The target is a YciI family protein from Oligoflexus, possibly a single domain of the full protein.

Target sequence: MKLYIYDLALRPDYHDVSTWDDKVQEVFAQHGEFLNRAVQHGRVMFVGRTDTQPQDNYGLVVFEADNQADAEEFMNQDPAIARGVMMGRAFPFKILRVTDQARKWQAW

The binder is a 124-residue nanobody, numbered sequentially along its chain rather than by an antibody scheme.

Starting sequence: QVQLVESGGGLVQAGGSLKVSCAASGRTISTYVMAWFRQAPGKEREFVSGIKPDGSTEYADSVKGRFTISRDNTKNTVSLQMDSLKPEDTAVYYCAAVRYTWWLGLRPGYMKYWGQGTQVTVSS

Here is the predicted structure of the unmutated complex.
């Protein structure tokens, strides 16, 4: 097992949240459940996103994988990517520093 | 489709209290994030308070400790109790809703449904 990161961004067709129908909203709910389970199982070390408008927003997922192919397979299991609502790219990753205080910033 | 209608706005003296309410129809709001935003003349619409399906709440720093958001899933309503009101709280208050998702930001661009707004005026 090695560390990888994948980024996330909304595809342009989904930048206007007012146009999301029930199917799109369900994809985002499944996306959240996918990442939450992966964090609980220890496969994902960190999930974060920027806090700005949808068209500028992006996410980061730090996770364990055996190699690049396994990393891409895991990323493509994310419902947001699998259903074509978000796009992402996976890369090898190193954690350089982390503080014990990071948990106090866990978002709402 | 969800329709949102605010009520309870009005004129109140500084230091006073007011409760605004938002009635939702079309769907139950039990799985929705419900939020209040406000807009003063010449300013951008800003976040005031939000409440998740699990009951957890968030407040803008400017209102924390003075405002209390609550929801009643039986009546399909969300309310904002506003205490210790200041002239700076004068604005049109909007109810907004979106189905909860982890990608949610508490910004106007993430909200799917909006009410028409209710005016709150705080006199000095």
């Amino acid at each position: 097992m090695k560390l990888y990161i994948y980024d996330l961004a909304l595809r342009p067709d989904y930048h206007d949240v007012s146009t999301w129908d029930d199917k799109v909203q369900e994809v985002f709910a499944q996306h959240g459940e996918f990442l939450n389970r992966a964090v609980q199982h220890g496969r994902v070390m960190f999930v974060g996103r920027t806090d700005t408008q949808p068209q500028d927003n992006y996410g980061l997922v730090v996770f364990e994988a055996d190699n690049q192919a396994d990393a891409e397979e895991f990323m493509n299991q994310d419902p947001a990517i699998a259903r074509g609502v978000m796009m992402g790219r996976a890369f090898p990753f190193k954690i350089l520093r982390v503080t014990d205080q990071a948990r106090k910033w866990q978002a709402w | 489709q969800v329709q949102l209608v605010e009520s309870g706005g009005g004129l109140v003296q500084a230091g006073g209290s007011l409760k605004v309410s938002c009635a939702a129809s079309g769907r139950t709001i039990s799985t929705y994030v419900m939020a209040w935003f406000r807009q003063a003349p010449g300013k951008e619409r800003e976040f005031v308070s939000g409440i998740k399906p699990d009951g957890s709440t968030e407040y803008a720093d400017s209102v924390k400790g003075r405002f209390t958001i609550s929801r009643d899933n039986t009546k399909n309503t969300v309310s904002l109790q506003m205490d210790s009101l200041k002239p700076e709280d004068t604005a049109v208050y909007y109810c907004a809703a979106v189905r909860y998702t982890w990608w949610l930001g508490l910004r106007p661009g993430y909200m799917k449904y909006w009410g028409q707004g209710t005016q709150v005026t705080v006199s000095s």

The site on the target includes a helical face running from Asp22 to Asn36, strand residues such as Val47 and Arg49, and loop residues such as Trp20, Asp51 and Trp108. The starting nanobody meets it mostly through CDR3, with further contacts from CDR1 and CDR2.

All structures and binding effects here are predicted, not measured, and may be mistaken. Each design edits the template, meaning the best design so far, and is compared with it.

## Positions 99 and 107

Q: Following R99N and R107Y in CDR3, how is the binder predicted to compare with the template?

A: It binds comparably, so the template stays. Asn99 still touches the target's Gln25 but loses the salt bridge to Glu26. Tyr107 gives up the salt bridge to the target's Asp51, keeps the hydrogen bond to its backbone, and lies against Asp51, Thr52 and Gln53. The added packing may offset the lost charge pairs.

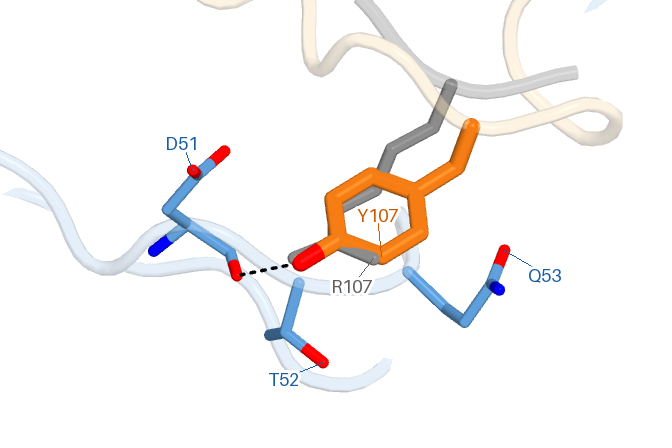
R107Y is shown beside Asp51, Thr52 and Gln53, with the old side chain gray, the new one orange and the target's residues blue. The close-ups each come from a single predicted structure, whose polar contacts are dashed; the discussion ignores those that don't recur across predictions.

## Positions 101 and 109

Q: Is predicted binding diminished in the variant with T101S and G109S?

A: No, it is enhanced, and this becomes the template. Ser101 rests on the target's Phe28, as threonine does. Where glycine only grazes the target, Ser109 hydrogen-bonds to Gln53 and touches Pro54, although the binder's Ser56 loses its bond to the target's Trp108. The new hydroxyl at 109 plausibly helps, but neither edit is tested alone.

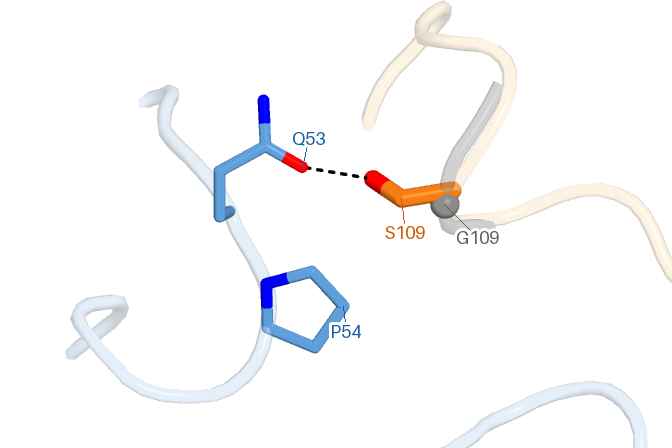
G109S is shown with the target's Gln53 and Pro54.

## Positions 98 and 110

Q: Is predicted binding lower or higher after V98N and Y110D?

A: Higher, and both edits are carried forward. Asn98 hydrogen-bonds to the target's Gln25, where valine has no lasting contact. Asp110 keeps tyrosine's contact with the target's Pro54 but drops its hydrogen bonds to Thr52 and Asn57. The binder's Trp103 and Leu104 both gain contacts with Pro54, suggesting that CDR3 settles differently without the bulky ring.

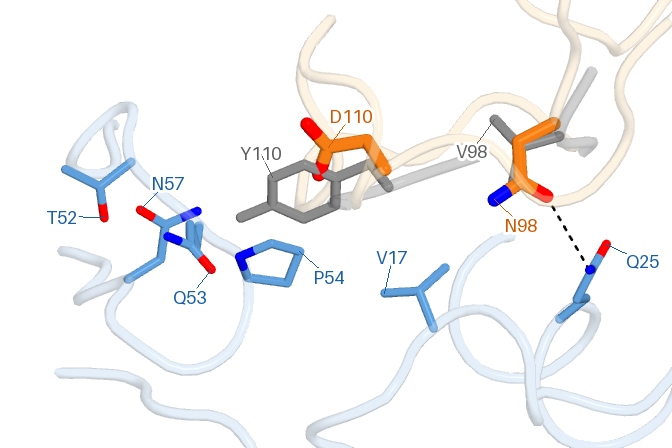
Y110D and V98N are shown with target residues including Gln25, Thr52, Pro54 and Asn57.

## Position 112

Q: Could K112R give the binder a tighter predicted hold on the target?

A: No, a looser one, and Lys112 stays. Arginine keeps lysine's hydrogen bond to the backbone of the target's Trp20 and adds contacts with Ser18. However, the binder's Trp103 loses its bond to the backbone of the target's Pro54. The larger charged group may be accommodated at a cost elsewhere in the loop.

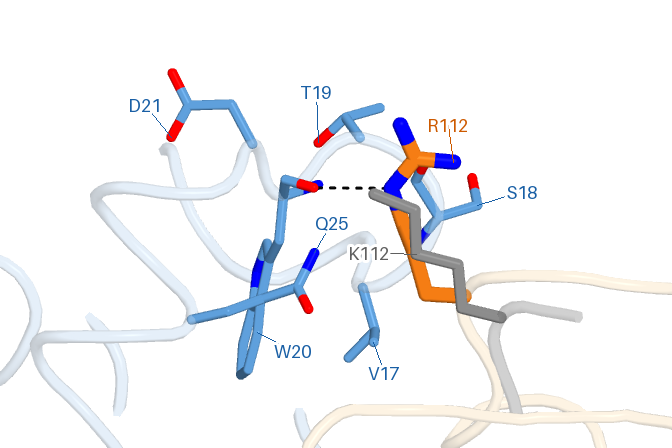
K112R is shown with target residues including Ser18, Thr19 and Trp20.

## Positions 58, 102 and 107

Q: Say we engineer E58K, W102I and R107S into the binder. Is the prediction a gain, a loss or no real change in binding?

A: A gain, and all three enter the template. In CDR2, Lys58 lies against the target's Trp108, as glutamate does. Ile102 keeps tryptophan's packing on the target's Gly32, Leu35 and Val47, but loses Asn36 and a backbone hydrogen bond to Arg49. Ser107 only brushes the target's Asp51, giving up arginine's contacts along that loop.

Meanwhile the binder's Ser101 gains packing and a hydrogen bond at the target's Phe28, and its Arg99 reaches Ala29, though its Asn98 lets go of Gln25. Smaller side chains may let CDR3 sit closer to the helix, but the credit belongs to the set.

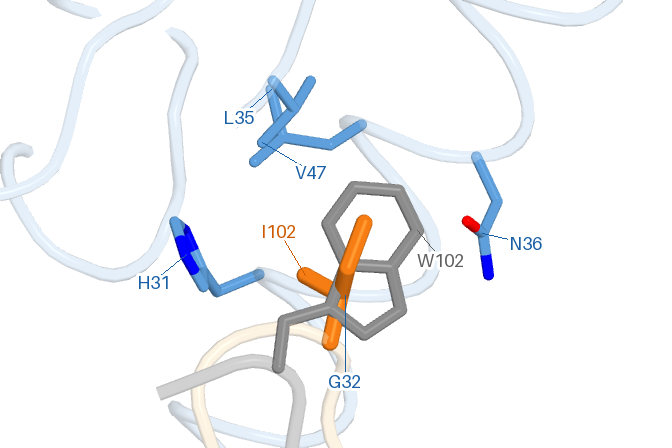
W102I is shown with target residues including Gly32, Leu35, Asn36 and Val47.

## Position 103

Q: Following W103F, how does predicted binding compare with the template's?

A: It is far worse, so Trp103 stays. Tryptophan nestles among the target's Leu10, Phe28, Arg49, Tyr58, Gly59 and Met86. Phenylalanine loses that packing and keeps only the hydrogen bond from its backbone to Arg49. A single ring seems too small for this largely hydrophobic pocket.

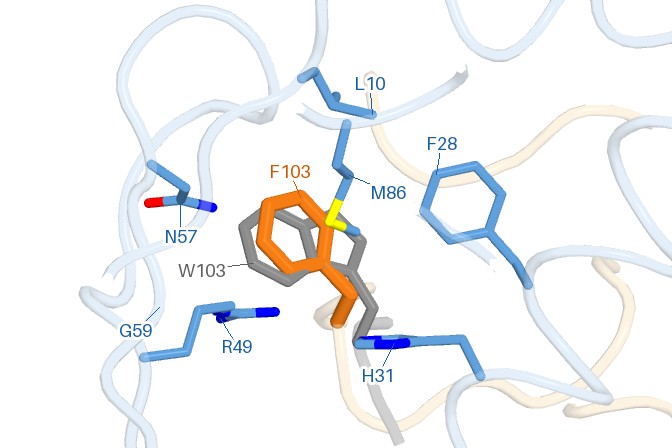
W103F is shown with target residues including Leu10, Phe28, Arg49 and Met86.

## Position 102

Q: Is predicted binding diminished in the I102M variant?

A: Yes, and Ile102 is kept. Methionine still touches the target's Leu35 and Val47 but trades Gly32 for Asn36. Glycine leaves the helix surface open to a close approach, which branched isoleucine may exploit better than a flexible, unbranched chain.

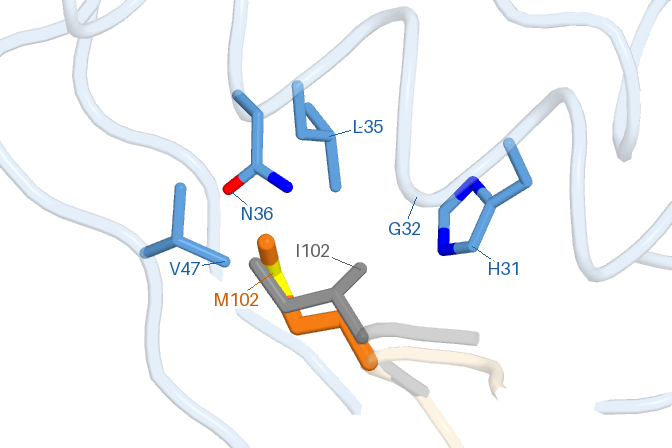
I102M is shown with target residues including Gly32, Leu35, Asn36 and Val47.

## Position 111

Q: Is predicted binding lower or higher after M111F?

A: Higher, and Phe111 joins the template. Both side chains merely skim the target's Val17, and the binder's Lys112 loses a contact with the target's Gln25, so the contacts do not explain the gain. The ring might support the shape of CDR3 from within.

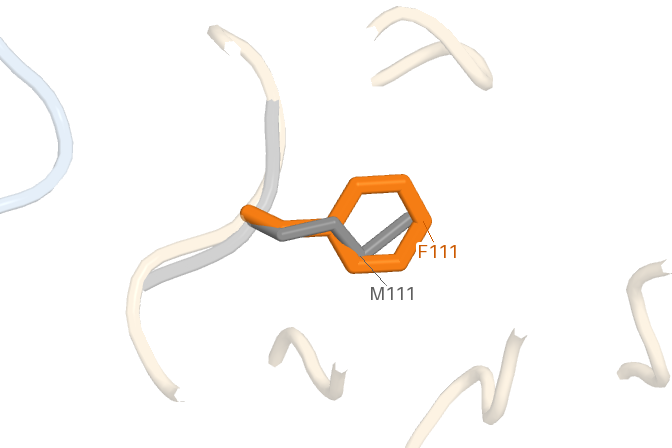
M111F is shown with no target residue close enough to draw.

## Positions 27, 99 and 101

Q: Could R27N, R99K and S101D tighten the predicted hold?

A: No, it is far looser, and the template stands. The design cannot be placed reliably on the target, so its contacts are unknown. In the template, Arg27 of CDR1 pairs with the target's Asp22, Arg99 with Glu26, and Ser101 bonds to the backbone of Phe28. Removing a positive charge and adding a negative one near this acidic stretch may be unfavorable.

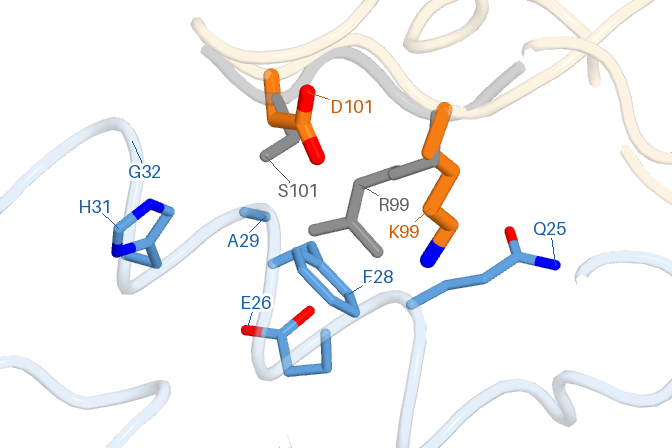
S101D and R99K are shown with target residues including Glu26, Phe28 and Ala29.

## Positions 32 and 106

Q: Say we introduce Y32L and L106F. Is a gain, a loss or no real change in binding expected?

A: A large loss, and neither is kept. In CDR1, Tyr32 only grazes the target's Gln25, and leucine makes no lasting contact. Phe106 lies against the target's Trp108, as leucine does. These small differences do not account for the loss, which could come from either edit.

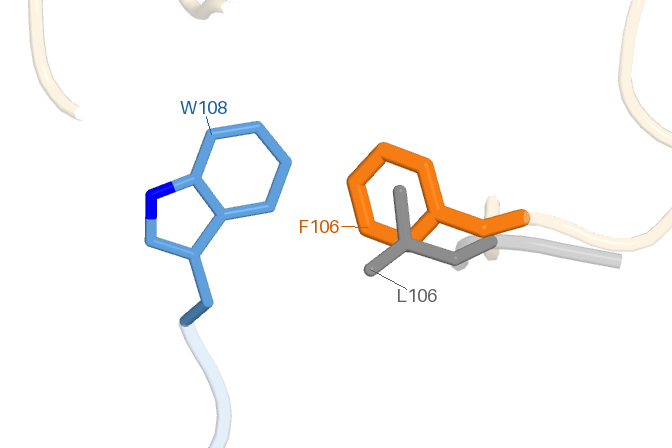
L106F is shown with the target's Trp108.

## Position 104

Q: Following L104H, how is the binder predicted to compare with the template?

A: It binds far worse, so Leu104 stays. Leucine rests against the target's Trp20, while histidine finds no stable partner. The binder's Trp103 also loses the target's Asn57, and its Tyr113 loses a hydrogen bond to Gln25. A flat, polar ring appears to be a poor substitute for leucine's hydrophobic branches.

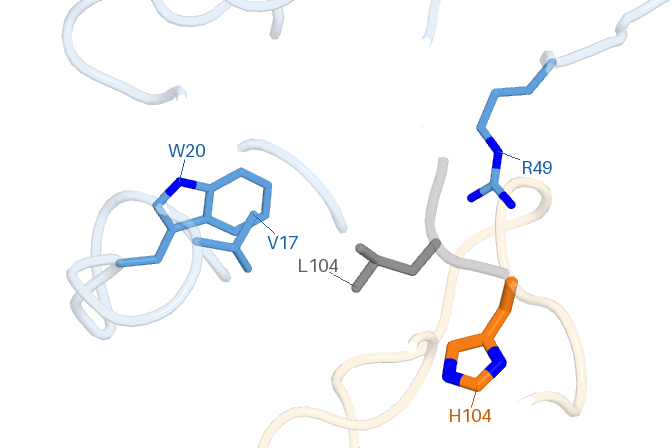
L104H is shown with the target's Val17, Trp20 and Arg49.

## Position 103 again

Q: Is predicted binding diminished in the W103Y variant?

A: Yes, and the template is unchanged. Tyrosine keeps contacts with the target's Leu10, Phe28, Arg49 and Met86 and adds His31, but misses Asn57, Tyr58 and Gly59. The loss is milder than with phenylalanine, consistent with tyrosine filling part of the pocket that tryptophan spans.

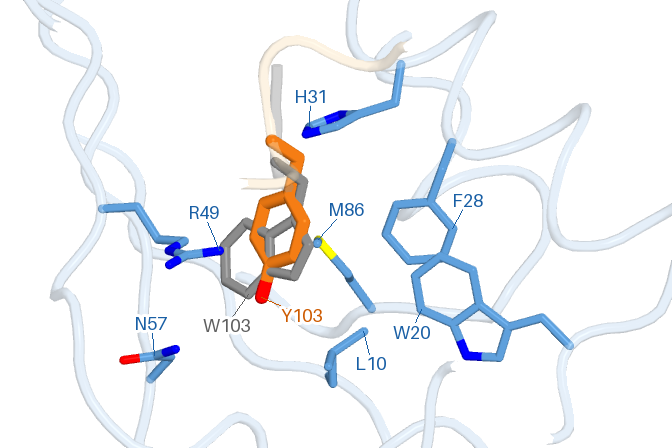
W103Y is shown with target residues including Leu10, Phe28, His31 and Met86.

## Positions 50 and 104

Q: Is predicted binding lower or higher after G50L and L104W?

A: Much lower, and both are dropped. In CDR2, Leu50 presses against the target's Trp108, which glycine hardly reaches, while the binder's Lys52 loses its packing there. Trp104 keeps the target's Trp20 and adds Val17, but the binder's Trp103 loses Asn57. Either bulky replacement may crowd its neighbors.

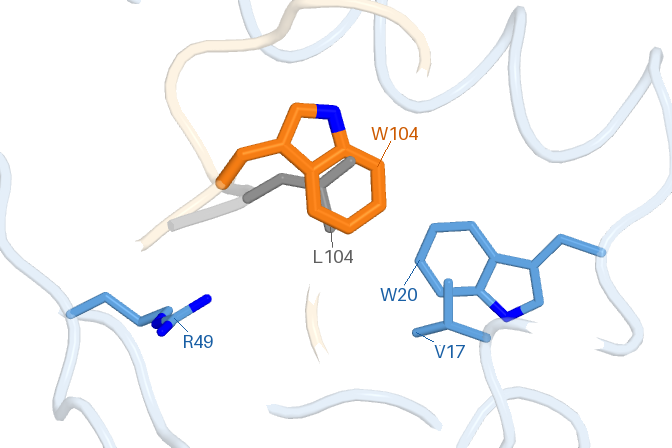
L104W is shown with the target's Val17, Trp20 and Arg49.

## Positions 99, 101 and 109

Q: Could R99F, S101T and S109G give a tighter predicted hold?

A: No, a much looser one, and the template remains. Phe99 exchanges the salt bridge to the target's Glu26 for packing on Trp20, Gln25 and Phe28. Thr101 still touches the target's Phe28 but loses the bond to its backbone, and Gly109 hardly reaches Pro54. The binder's Asp110 also loses a salt bridge that it makes with the target's Arg49 in the template. The aromatic packing apparently cannot replace these polar links.

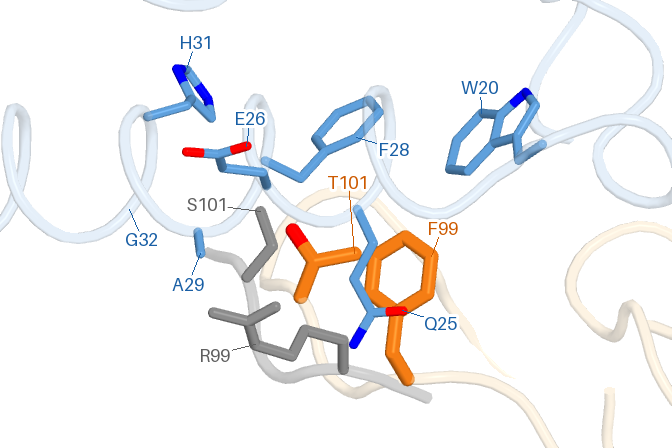
R99F and S101T are shown with target residues including Trp20, Gln25, Glu26 and Phe28.

## Positions 32 and 99

Q: Say we make Y32E and R99Y. Is the predicted result a gain, a loss or no real change in binding?

A: A large loss, so neither is adopted. No dependable bound structure emerges. Tyrosine cannot reproduce Arg99's salt bridge to the target's Glu26, and Glu32 may be repelled by the acidic helix, but both explanations are tentative.

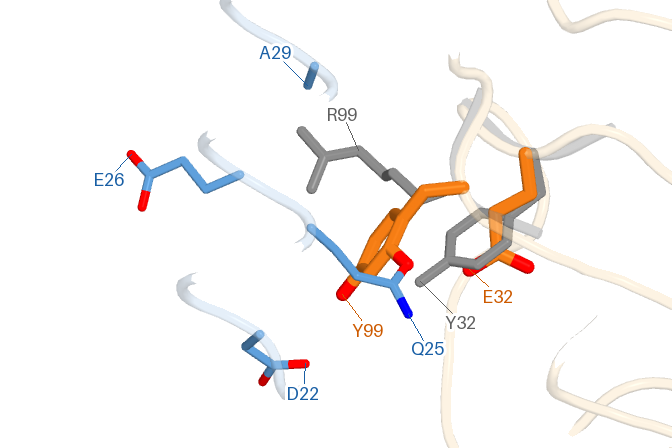
R99Y and Y32E are shown with the target's Asp22, Gln25, Glu26 and Ala29.

## Positions 99, 101 and 104

Q: Following R99K, S101M and L104N, how does predicted binding compare with the template's?

A: It is far worse, with no trustworthy placement on the target, and the edits are discarded. Lysine preserves the charge at 99, but Met101 lacks the hydroxyl that serine offers to the backbone of the target's Phe28. Asn104 puts a polar group where leucine meets the target's Trp20. Any of the three could contribute.

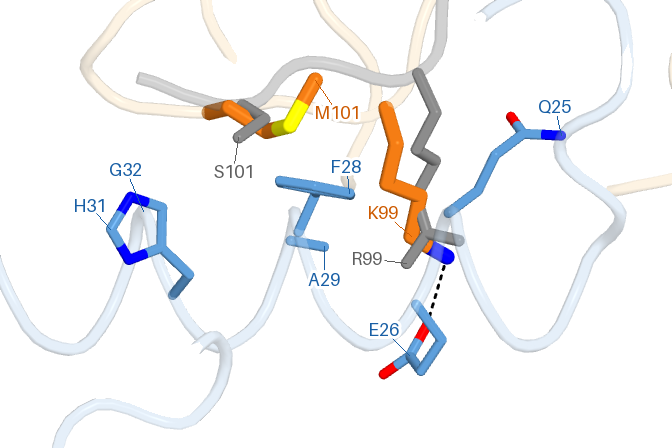
R99K and S101M are shown with target residues including Glu26, Phe28 and Ala29.

## Positions 101, 103 and 107

Q: Is predicted binding diminished in the variant with S101Y, W103Y and S107H?

A: Yes, greatly, and the template is retained. The binder shifts on the target. Tyr101 lies on the target's Phe28 and Ala29 without serine's hydrogen bond, and Tyr103 leaves the pocket for Gly32, Leu35 and Val47. His107 touches the target's Thr52 in place of the hydrogen bond Ser107 makes to Asp51 in the template. Since W103Y alone stays in the pocket, the added bulk at 101 or 107 probably contributes to the shift.

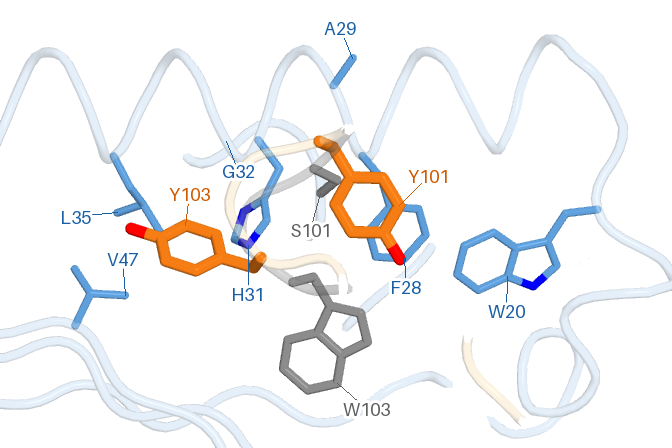
W103Y and S101Y are shown with target residues including Phe28, Ala29, Gly32, Leu35 and Val47.

## The resulting binder

The best design carries E58K, V98N, T101S, W102I, R107S, G109S, Y110D and M111F. It is predicted to bind far better than the start, with a confidently modelled interface.

Final sequence: QVQLVESGGGLVQAGGSLKVSCAASGRTISTYVMAWFRQAPGKEREFVSGIKPDGSTKYADSVKGRFTISRDNTKNTVSLQMDSLKPEDTAVYYCAANRYSIWLGLSPSDFKYWGQGTQVTVSS

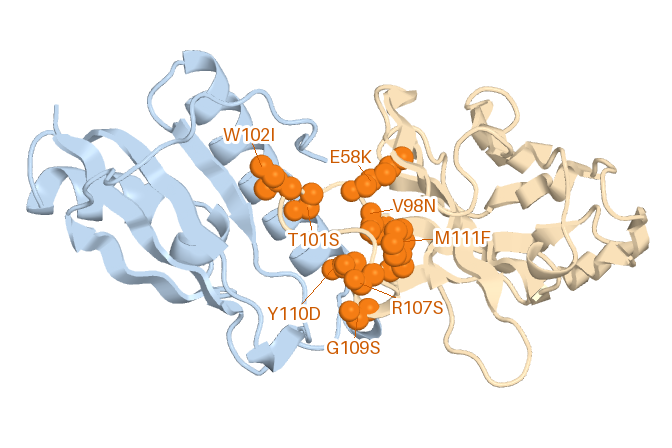
The final complex is shown with the target pale blue, the binder pale orange and side chains that differ from the start as orange spheres.

## What this target wants

The predictions favor a hydrophobic center in CDR3. Single edits support tryptophan at 103 for the pocket lined by the target's Leu10, Phe28 and Met86, leucine at 104 against Trp20, and isoleucine at 102 against Gly32, Leu35 and Val47. They also favor lysine over arginine at 112, beside the target's Ser18 and Trp20, and phenylalanine over methionine at 111.

Support for the polar rim is less direct, because these positions change only in combination. The best design uses serines at 101, 107 and 109 to meet the target's Phe28, Asp51 and Pro54. Its Asp110 pairs with the target's Arg49, despite the like charge of Asp51 nearby. Its Arg27 and Arg99 pair with the target's Asp22 and Glu26, though one early design loses Arg99 with no net predicted cost. Lys52, Lys58 and Leu106 of the binder hold the target's Trp108.

The predictions disfavor a smaller ring at 103 and a polar side chain at 104. More tentatively, they argue against added bulk at 50, 101, 104 and 106, replacing the binder's Tyr32, and new negative charge facing the acidic helix.